Designing a minibinder against an actinomycete DUF3168 protein

The binder covers a mixed surface on its target, a DUF3168 domain-containing protein from Actinomycetes. A helix rich in small residues lies between a loop bearing a tryptophan and another bearing a proline. Nearby are a strand edge and an arginine-rich helix at the end of the chain.

Target sequence: MGFAHEATIVLEAPGDVRAPGAAITVALCGHWDHEPPCPIAPHHTAADRRGGTVRVRVLFAAEAEAESEVRARITAALARGTLTGPDGTTTRWRLLDTRPARPRAEELPHVERLRRG

Starting binder, 74 residues: MLVRVEVDGDDAIFSLKGAESPEQAFLAVIFAFESRDVDILRSIADGNVLTVEYFEGETRKRVRITAFDEDELQ

Predicted structure:
């Protein structure tokens, strides 16, 4: 089944707009140091800057029984509000809200690829 | 740290300044994907090797990333 989740955050400047989506990917691909292979959910992330905030959307595929755990991992990653990137630079953000969403019509090709894959 | 990137039969080795662990090298790959509008299907890390399967558009792709210390080439 295909699902969507969205959130609004405030990035602290300076920061990398890619960091919240990367944190979600790390959370959904499992910890890399202990339990491979452990893909939690196929997913797609997008971040869109809207004035002083960033809208983050996640599309994921999961069995219905796993939906709540996937959403909890997304929320926890965003709530942590920090990620140190590959060059050692730390991006920080504040989570304003997070909530379930429905995939949009233009997102359905992404959802189908996630389910098929 | 050095990273071998293998995509569809091609490979290249890159130096990642500031990366001191395989996990930091893997983050560089994840950050690159955040800018490319990809659908990540599977990501499997095993020691110093990361394999990612993804769609870029309708094209299914697989990348294998091997991270290693610069002195391992000597």
């Amino acid at each position: 089944m295909g699902f969507a989740h969205e959130a609004t955050i405030v990035l602290e400047a300076p920061g990398d707009v890619r960091a919240p989506g990367a944190a979600i990917t790390v959370a959904l691909c499992g910890h890399w140091d202990h339990e491979p292979p452990c893909p939690i959910a196929p997913h797609h992330t997008a971040a869109d800057r809207r004035g002083g905030t960033v809208r983050v959307r996640v599309l994921f595929a999961a069995e219905a029984e796993a939906e709540s755990e996937v959403r909890a991992r997304i929320t926890a990653a965003l709530a942590r509000g920090t990620l140190t990137g590959p060059d050692g630079t730390t991006t920080r953000w504040r989570l304003l809200d997070t909530r379930p969403a429905r995939p949009r019509a233009e997102e359905l090709p992404h959802v189908e690829r996630l389910r098929r894959g | 740290m050095l990273v071998r990137v293998e995509v569809d039969g091609d490979d290249a080795i890159f130096s990642l300044k500031g990366a001191e662990s395989p996990e930091q090298a893997f983050l560089a790959v994840i950050f690159a994907f955040e800018s490319r509008d990809v659908d990540i299907l599977r990501s499997i890390a095993d020691g110093n090797v990361l394999t990612v399967e993804y769609f870029e558009g309708e094209t299914r792709k697989r990348v294998r990333i091997t991270a290693f210390d610069e002195d391992e080439l000597q």

The binder meets this surface mainly through its first helix and third strand. All structures here are computed, and every effect on binding is estimated from those models rather than measured. Each mutant is made from, and compared with, the incumbent, meaning the best binder so far.

What does E34L do? E34, in the binder's first helix, rests against target R18, G21 and A22 and hydrogen-bonds to T25 and T45.

Prediction: Computed binding holds steady, and the starting design stays. Leucine keeps the packing but loses the hydrogen bonds, while binder S35 and the F31 backbone gain bonds to target R18. These changes may offset each other.

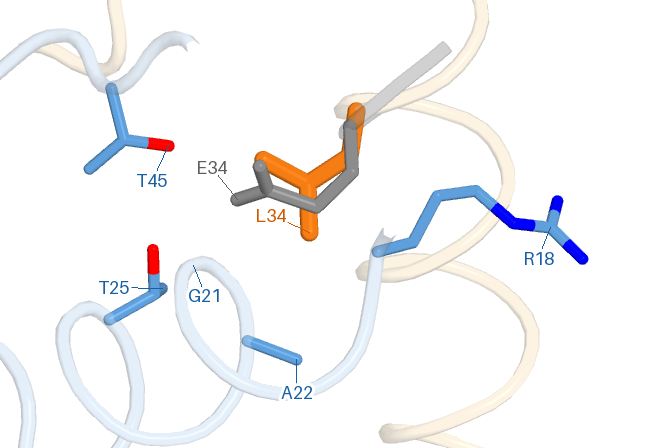
E34L beside target R18, G21, A22, T25 and T45, with the old side chain gray, the new one orange and target residues blue. Each close-up shows one of several predicted models, with close polar atoms joined by dashes; the text counts only contacts that most of the models share.

How does I40K fare? I40, in the binder's third strand, lies against target H43 and pairs with its backbone.

Prediction: Computed binding goes up, making this mutant the incumbent. Lysine keeps the H43 contacts and hydrogen-bonds to target T25 and T45, so its long reach probably helps. Binder E34 loses its bond to T25, and binder S35 gains one to target R18.

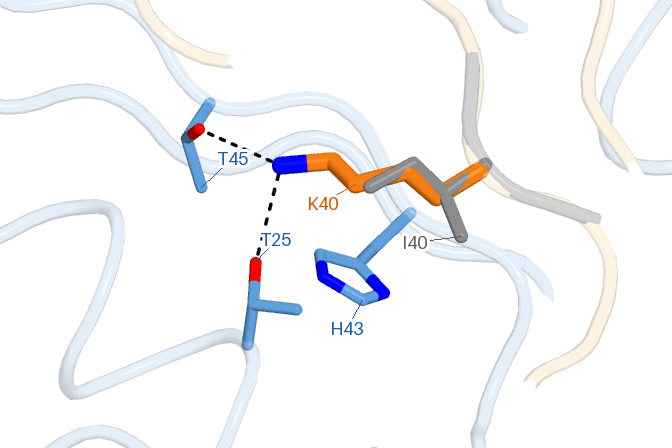
I40K with target T25, H43 and T45.

What follows from L2Y? L2, in the binder's first strand, has no lasting contact with the target.

Prediction: Computed binding goes down sharply, and the binder can no longer be placed reliably. Contacts do not explain this, though the larger ring might disturb the binder's fold.

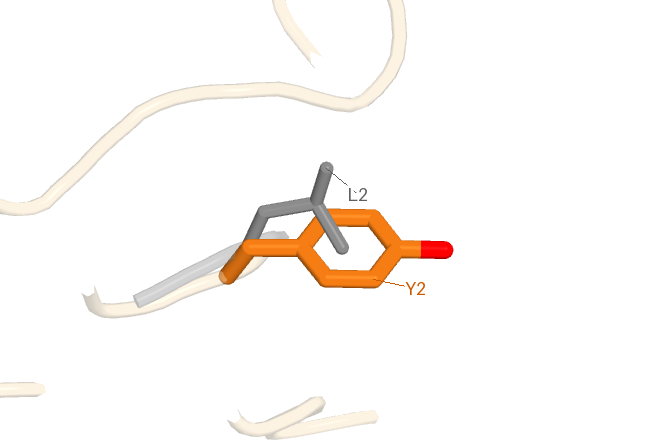
L2Y overlaid on the incumbent's pose, with no target residue close enough to draw.

What about E34I? Binder E34 now touches target R18, G21 and A22 and hydrogen-bonds to T45.

Prediction: The substitution is computed to be strongly unfavorable. The binder takes a different pose, in which isoleucine meets only target R18. Possibly binder K40 needs the glutamate to balance its charge.

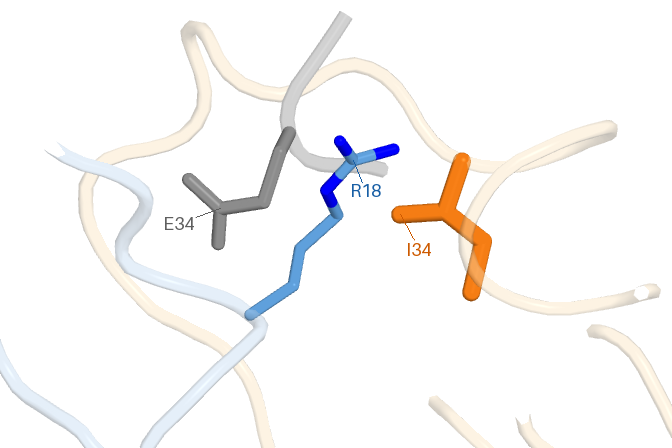
E34I near target R18, with the old binder superposed on the new pose.

How does F31Y compare? F31, in the binder's first helix, nestles among target D16, R18, A19, A22, L83, G85 and P86.

Prediction: Computed binding falls steeply, and no dependable pose emerges. The added hydroxyl may be hard to accommodate as this incumbent sits on the target.

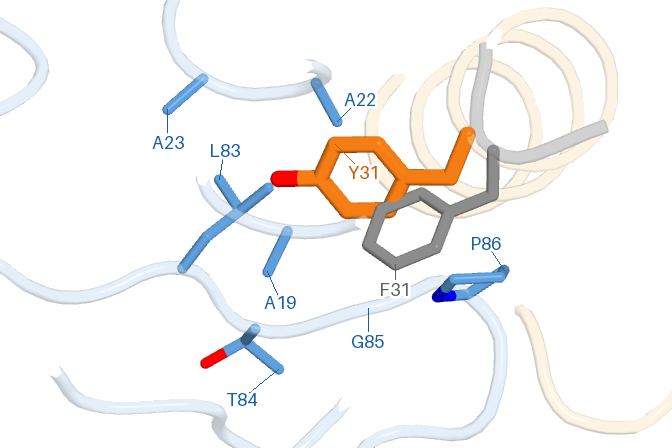
F31Y overlaid on the incumbent's pose, near target A19, A22, L83, G85 and P86.

What happens with F31Y+E34I+K40I? Binder F31 sits between the target's A22 helix and P86 loop, E34 lies along that helix, and K40 bonds to target T25, H43 and T45.

Prediction: The combination is computed to be favorable and becomes the incumbent. Y31 keeps the old ring's contacts except target L83 and G85, I34 covers target R18, G21 and A22, and the restored I40 still pairs with target H43. Binder D37 gains a hydrogen bond to target H110.

Two substitutions that fare badly alone are thus accepted in this company. Removing E34 and K40 together may replace a charged pair with a compatible nonpolar one, although that does not readily explain the tyrosine. No single substitution can take the credit.

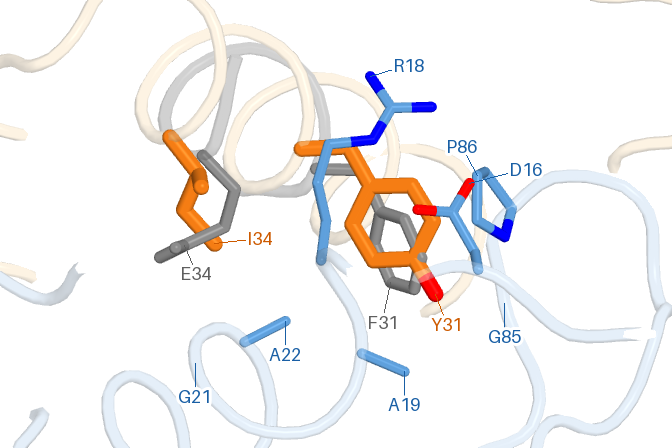
F31Y and E34I with target D16, R18, A19, G21, A22, G85 and P86.

What is the effect of F55Y? F55, in the binder's fourth strand, leans on target R113.

Prediction: Computed binding is essentially unchanged, so F55 stays. Tyrosine adds hydrogen bonds to target R116 and the G117 backbone, and binder R60 also bonds to that backbone. Such bonds may merely replace ones made with water.

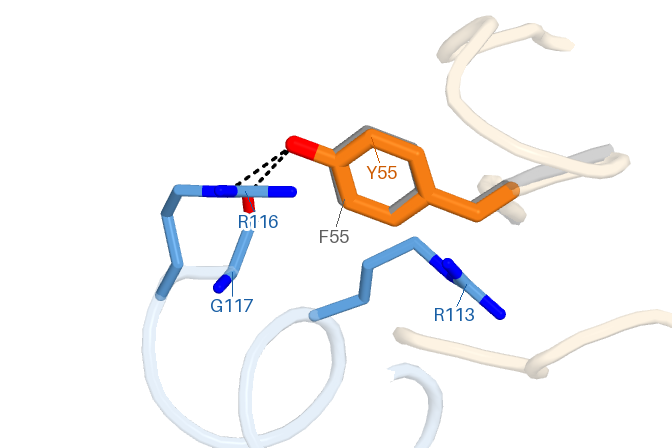
F55Y with target R113, R116 and G117.

Where does I40W lead? Binder I40 touches target H43 and pairs with its backbone.

Prediction: Computed binding goes far down, with no trustworthy placement of the binder. Tryptophan is probably too bulky for the space beside the target strand.

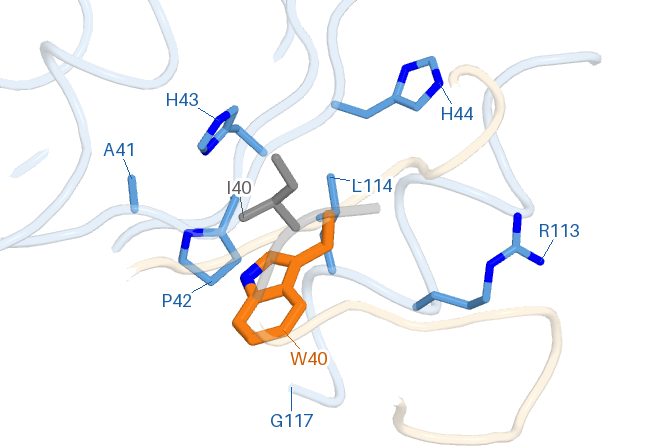
I40W overlaid on the incumbent's pose, near target P42, H43, H44 and L114.

What does L16V do? L16, in the binder's second strand, makes no consistent target contact.

Prediction: Computed binding rises, and L16V is carried forward. Valine touches target P86, and binder A19 gains a backbone hydrogen bond with that proline. Binder Q24 loses contact with P86, as does binder I30 with target W32. The smaller side chain may let this edge of the binder settle closer to the loop.

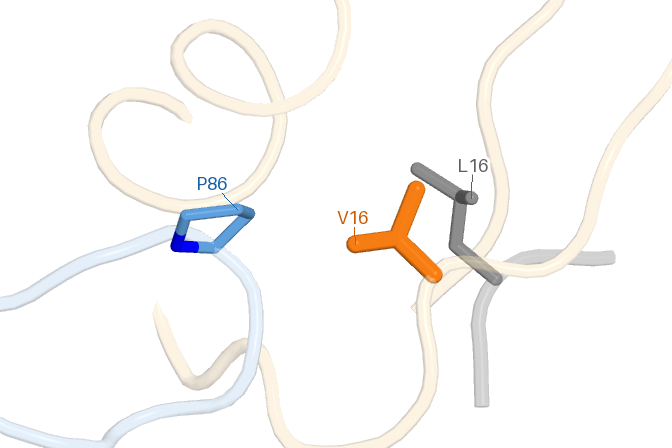
L16V with target P86.

How does I40H fare? The binder's isoleucine still sits against target H43, backbone paired to backbone.

Prediction: This mutant is computed to be much less favorable. The pose changes, and histidine bonds to target D48 while the H43 pairing disappears. As with tryptophan, a rigid ring may fit poorly where isoleucine or flexible lysine can sit.

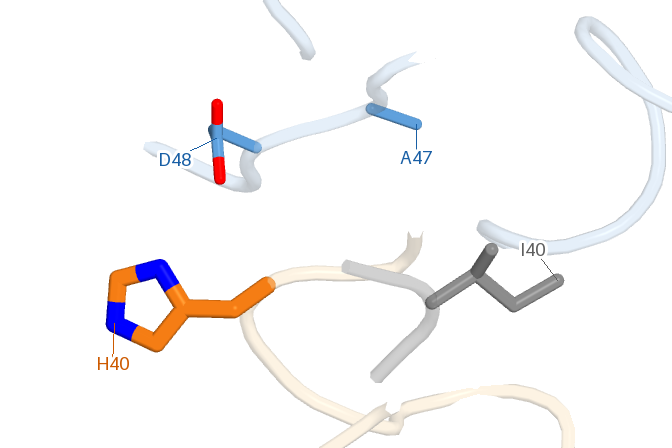
I40H near target A47 and D48, with the old binder superposed on the new pose.

What comes of D46R? D46, in the binder's third strand, only grazes target H31.

Prediction: Computed binding stays level, and the incumbent remains. Arginine forms a salt bridge with target E35, perhaps too exposed to water to add much.

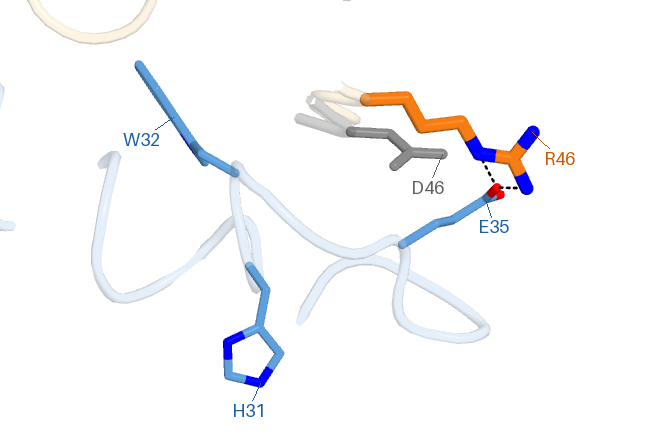
D46R with target H31, W32 and E35.

What happens with L41P+A45E+D46P? Along the binder's third strand, L41 contacts target L114 and G117, A45 touches target W32 and pairs with the G30 backbone, and D46 brushes target H31.

Prediction: Together they send computed binding far down. The prolines make only glancing contact, E45 has no stable partner, and binder D39 loses its salt bridge to target R113. Proline lacks a backbone hydrogen-bond donor and may distort the strand, but the three effects cannot be separated.

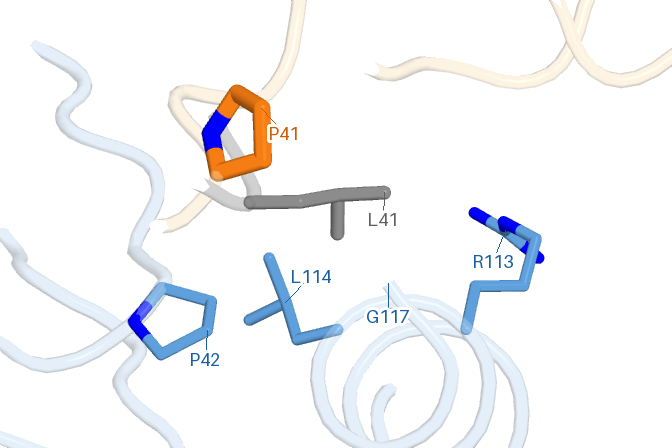
L41P with target P42, R113, L114 and G117.

How does I30L compare? I30, in the binder's first helix, lies against target A22 and T25.

Prediction: Computed binding hardly moves, so I30 is kept. Leucine holds T25 and exchanges A22 for target W32, while binder E23 loses its W32 contact. This looks like an even trade in packing.

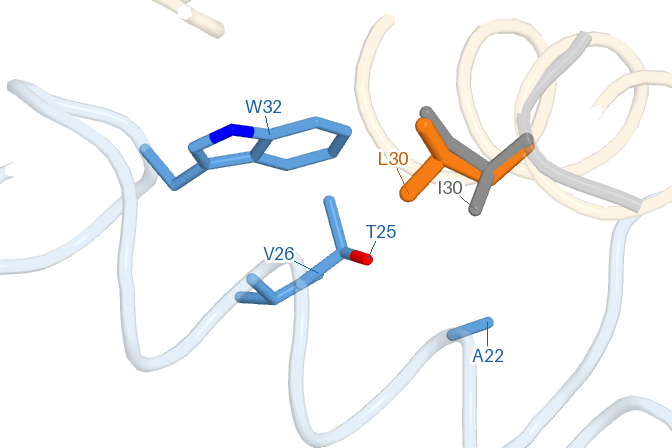
I30L with target A22, T25, V26 and W32.

What does F55Y do now that the binder carries V16? Binder F55 still rests on target R113.

Prediction: The substitution is again computed to be neutral and is not kept. The hydrogen bonds to target R116 and the G117 backbone return, apparently with little net value.

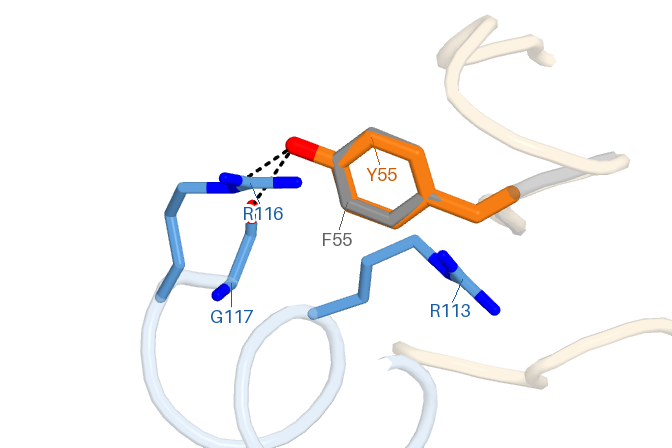
F55Y in the V16 binder, with target R113, R116 and G117.

What about F26I? F26, in the binder's first helix, meets target W32.

Prediction: Computed binding drops by a large margin. Isoleucine still touches W32, but binder A19, D37 and S43 lose hydrogen bonds to target P86, H110 and G30, respectively. The broad aromatic ring may help seat the whole binder.

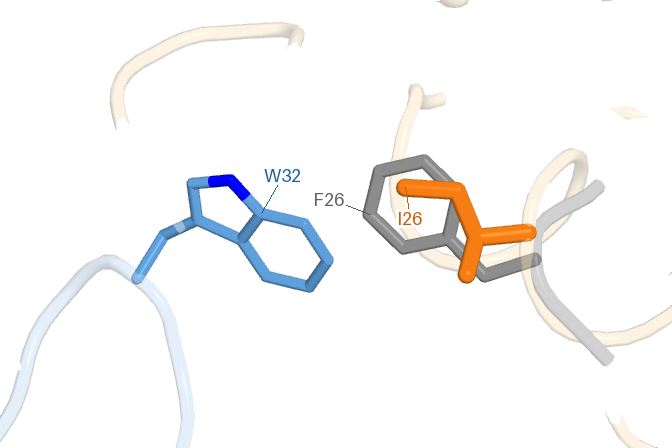
F26I with target W32.

What follows from Y31N? Binder Y31 spans target D16, R18, A19, A22 and P86.

Prediction: The change is computed to be highly unfavorable. Asparagine reaches only R18, and binder D37 and L41 lose contacts with target H110 and L114. A short polar side chain probably leaves this hollow unfilled.

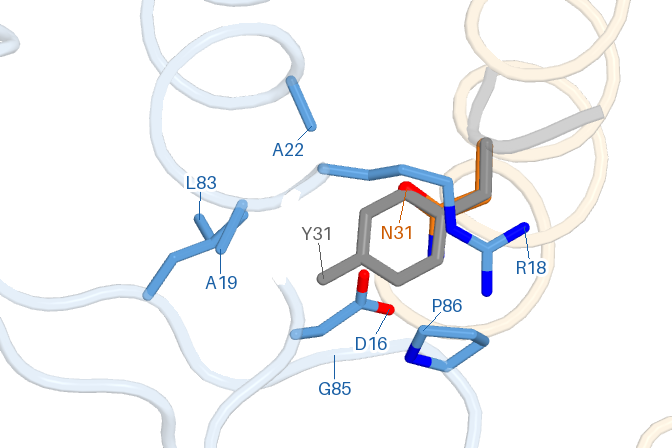
Y31N with target D16, R18, A19, A22 and P86.

Where does I30T lead? Binder I30 covers target A22 and T25.

Prediction: Computed binding goes down markedly. Threonine keeps both neighbors and some new packing appears elsewhere, but binder V16, A19 and L27 lose contacts with target G85 or P86. Since leucine is tolerated, the likely problem is threonine's polarity or smaller size.

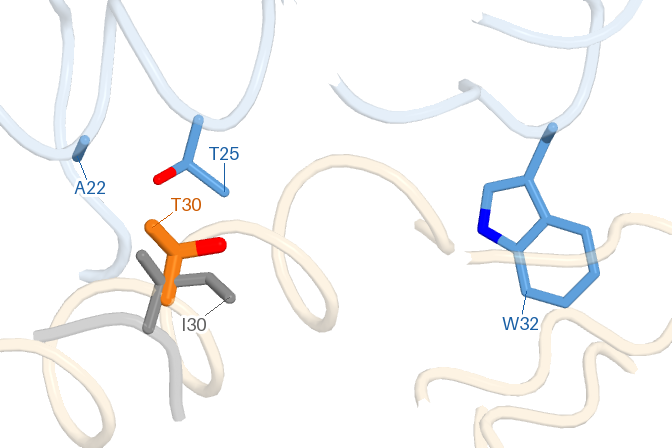
I30T with target A22, T25 and W32.

What is the effect of K17Y? K17, in a binder loop, only skims target P86 and D87.

Prediction: Computed binding is about the same, and K17 stays. Tyrosine is just as loosely engaged, suggesting that this side chain contributes little.

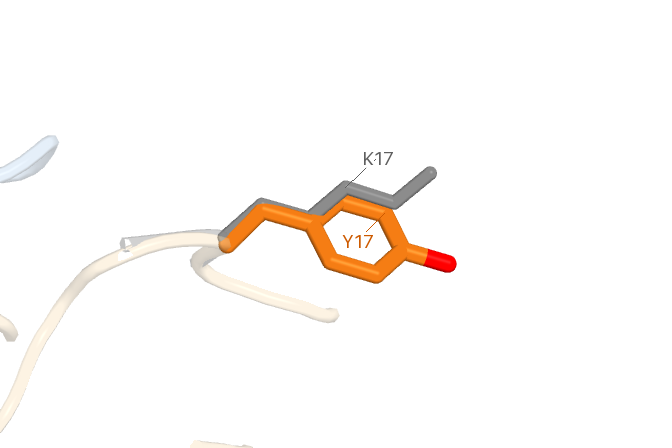
K17Y, with no target residue close enough to draw.

How does I30M+Y31L+L41V fare? Binder I30 touches target A22 and T25, Y31 bridges the target's A22 helix and P86, and L41 meets target L114 and G117.

Prediction: The set is computed to be very unfavorable. M30 keeps only target T25, L31 keeps only target R18 and A22, and V41 retains its partners while adding target P42. Binder L27 comes away from target G85 and P86. Losing the ring at position 31 is a plausible cause, though this mutant does not isolate it.

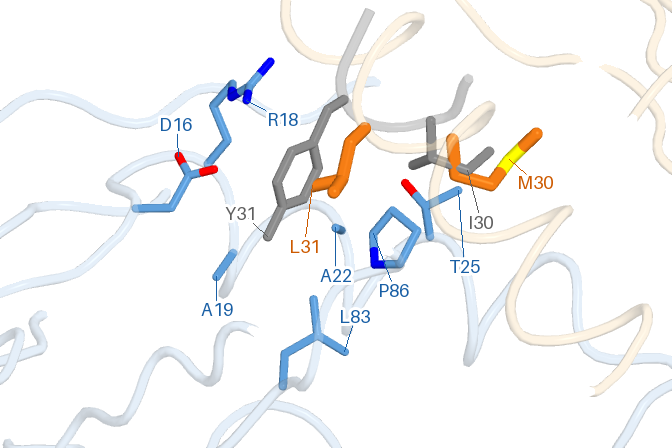
Y31L and I30M with target D16, R18, A19, A22, T25, L83 and P86.

The best design overall carries L16V+F31Y+E34I, with position 40 back at its original isoleucine. Its computed binding is far above that of the start, and its interface is predicted with confidence.

Final binder: MLVRVEVDGDDAIFSVKGAESPEQAFLAVIYAFISRDVDILRSIADGNVLTVEYFEGETRKRVRITAFDEDELQ

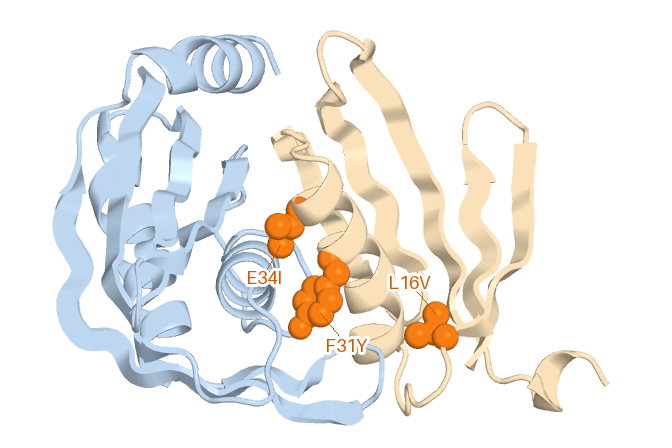
The final complex, with the target pale blue, the binder pale orange and the side chains changed by L16V+F31Y+E34I as orange spheres.

Against this target, the predictions favor a binder helix with a largely nonpolar face. They prefer phenylalanine at 26 against target W32, isoleucine or leucine at 30 over target T25, and an aromatic ring at 31 between target A22 and P86. Binder Y31 and I34 are favored when introduced together with I40, but neither is favored alone with K40. Valine at 16 helps engage the target's proline loop.

Along the third strand, the best model pairs the binder's backbone with target H43 and G30, with isoleucine at 40 and leucine at 41. Lysine at 40 is also favored in a binder carrying F31 and E34. Acidic binder residues D37, D39 and E58 meet target H110, R113 and R116, although no mutant tests them directly.

The predictions argue against rings at 40, a short polar residue at 30 or 31, isoleucine at 26, tyrosine at 2 and, less certainly, prolines in the third strand. Extra polar contacts from 46 or 55 leave computed binding unchanged, so the priority is well-fitted helix packing and intact backbone pairing.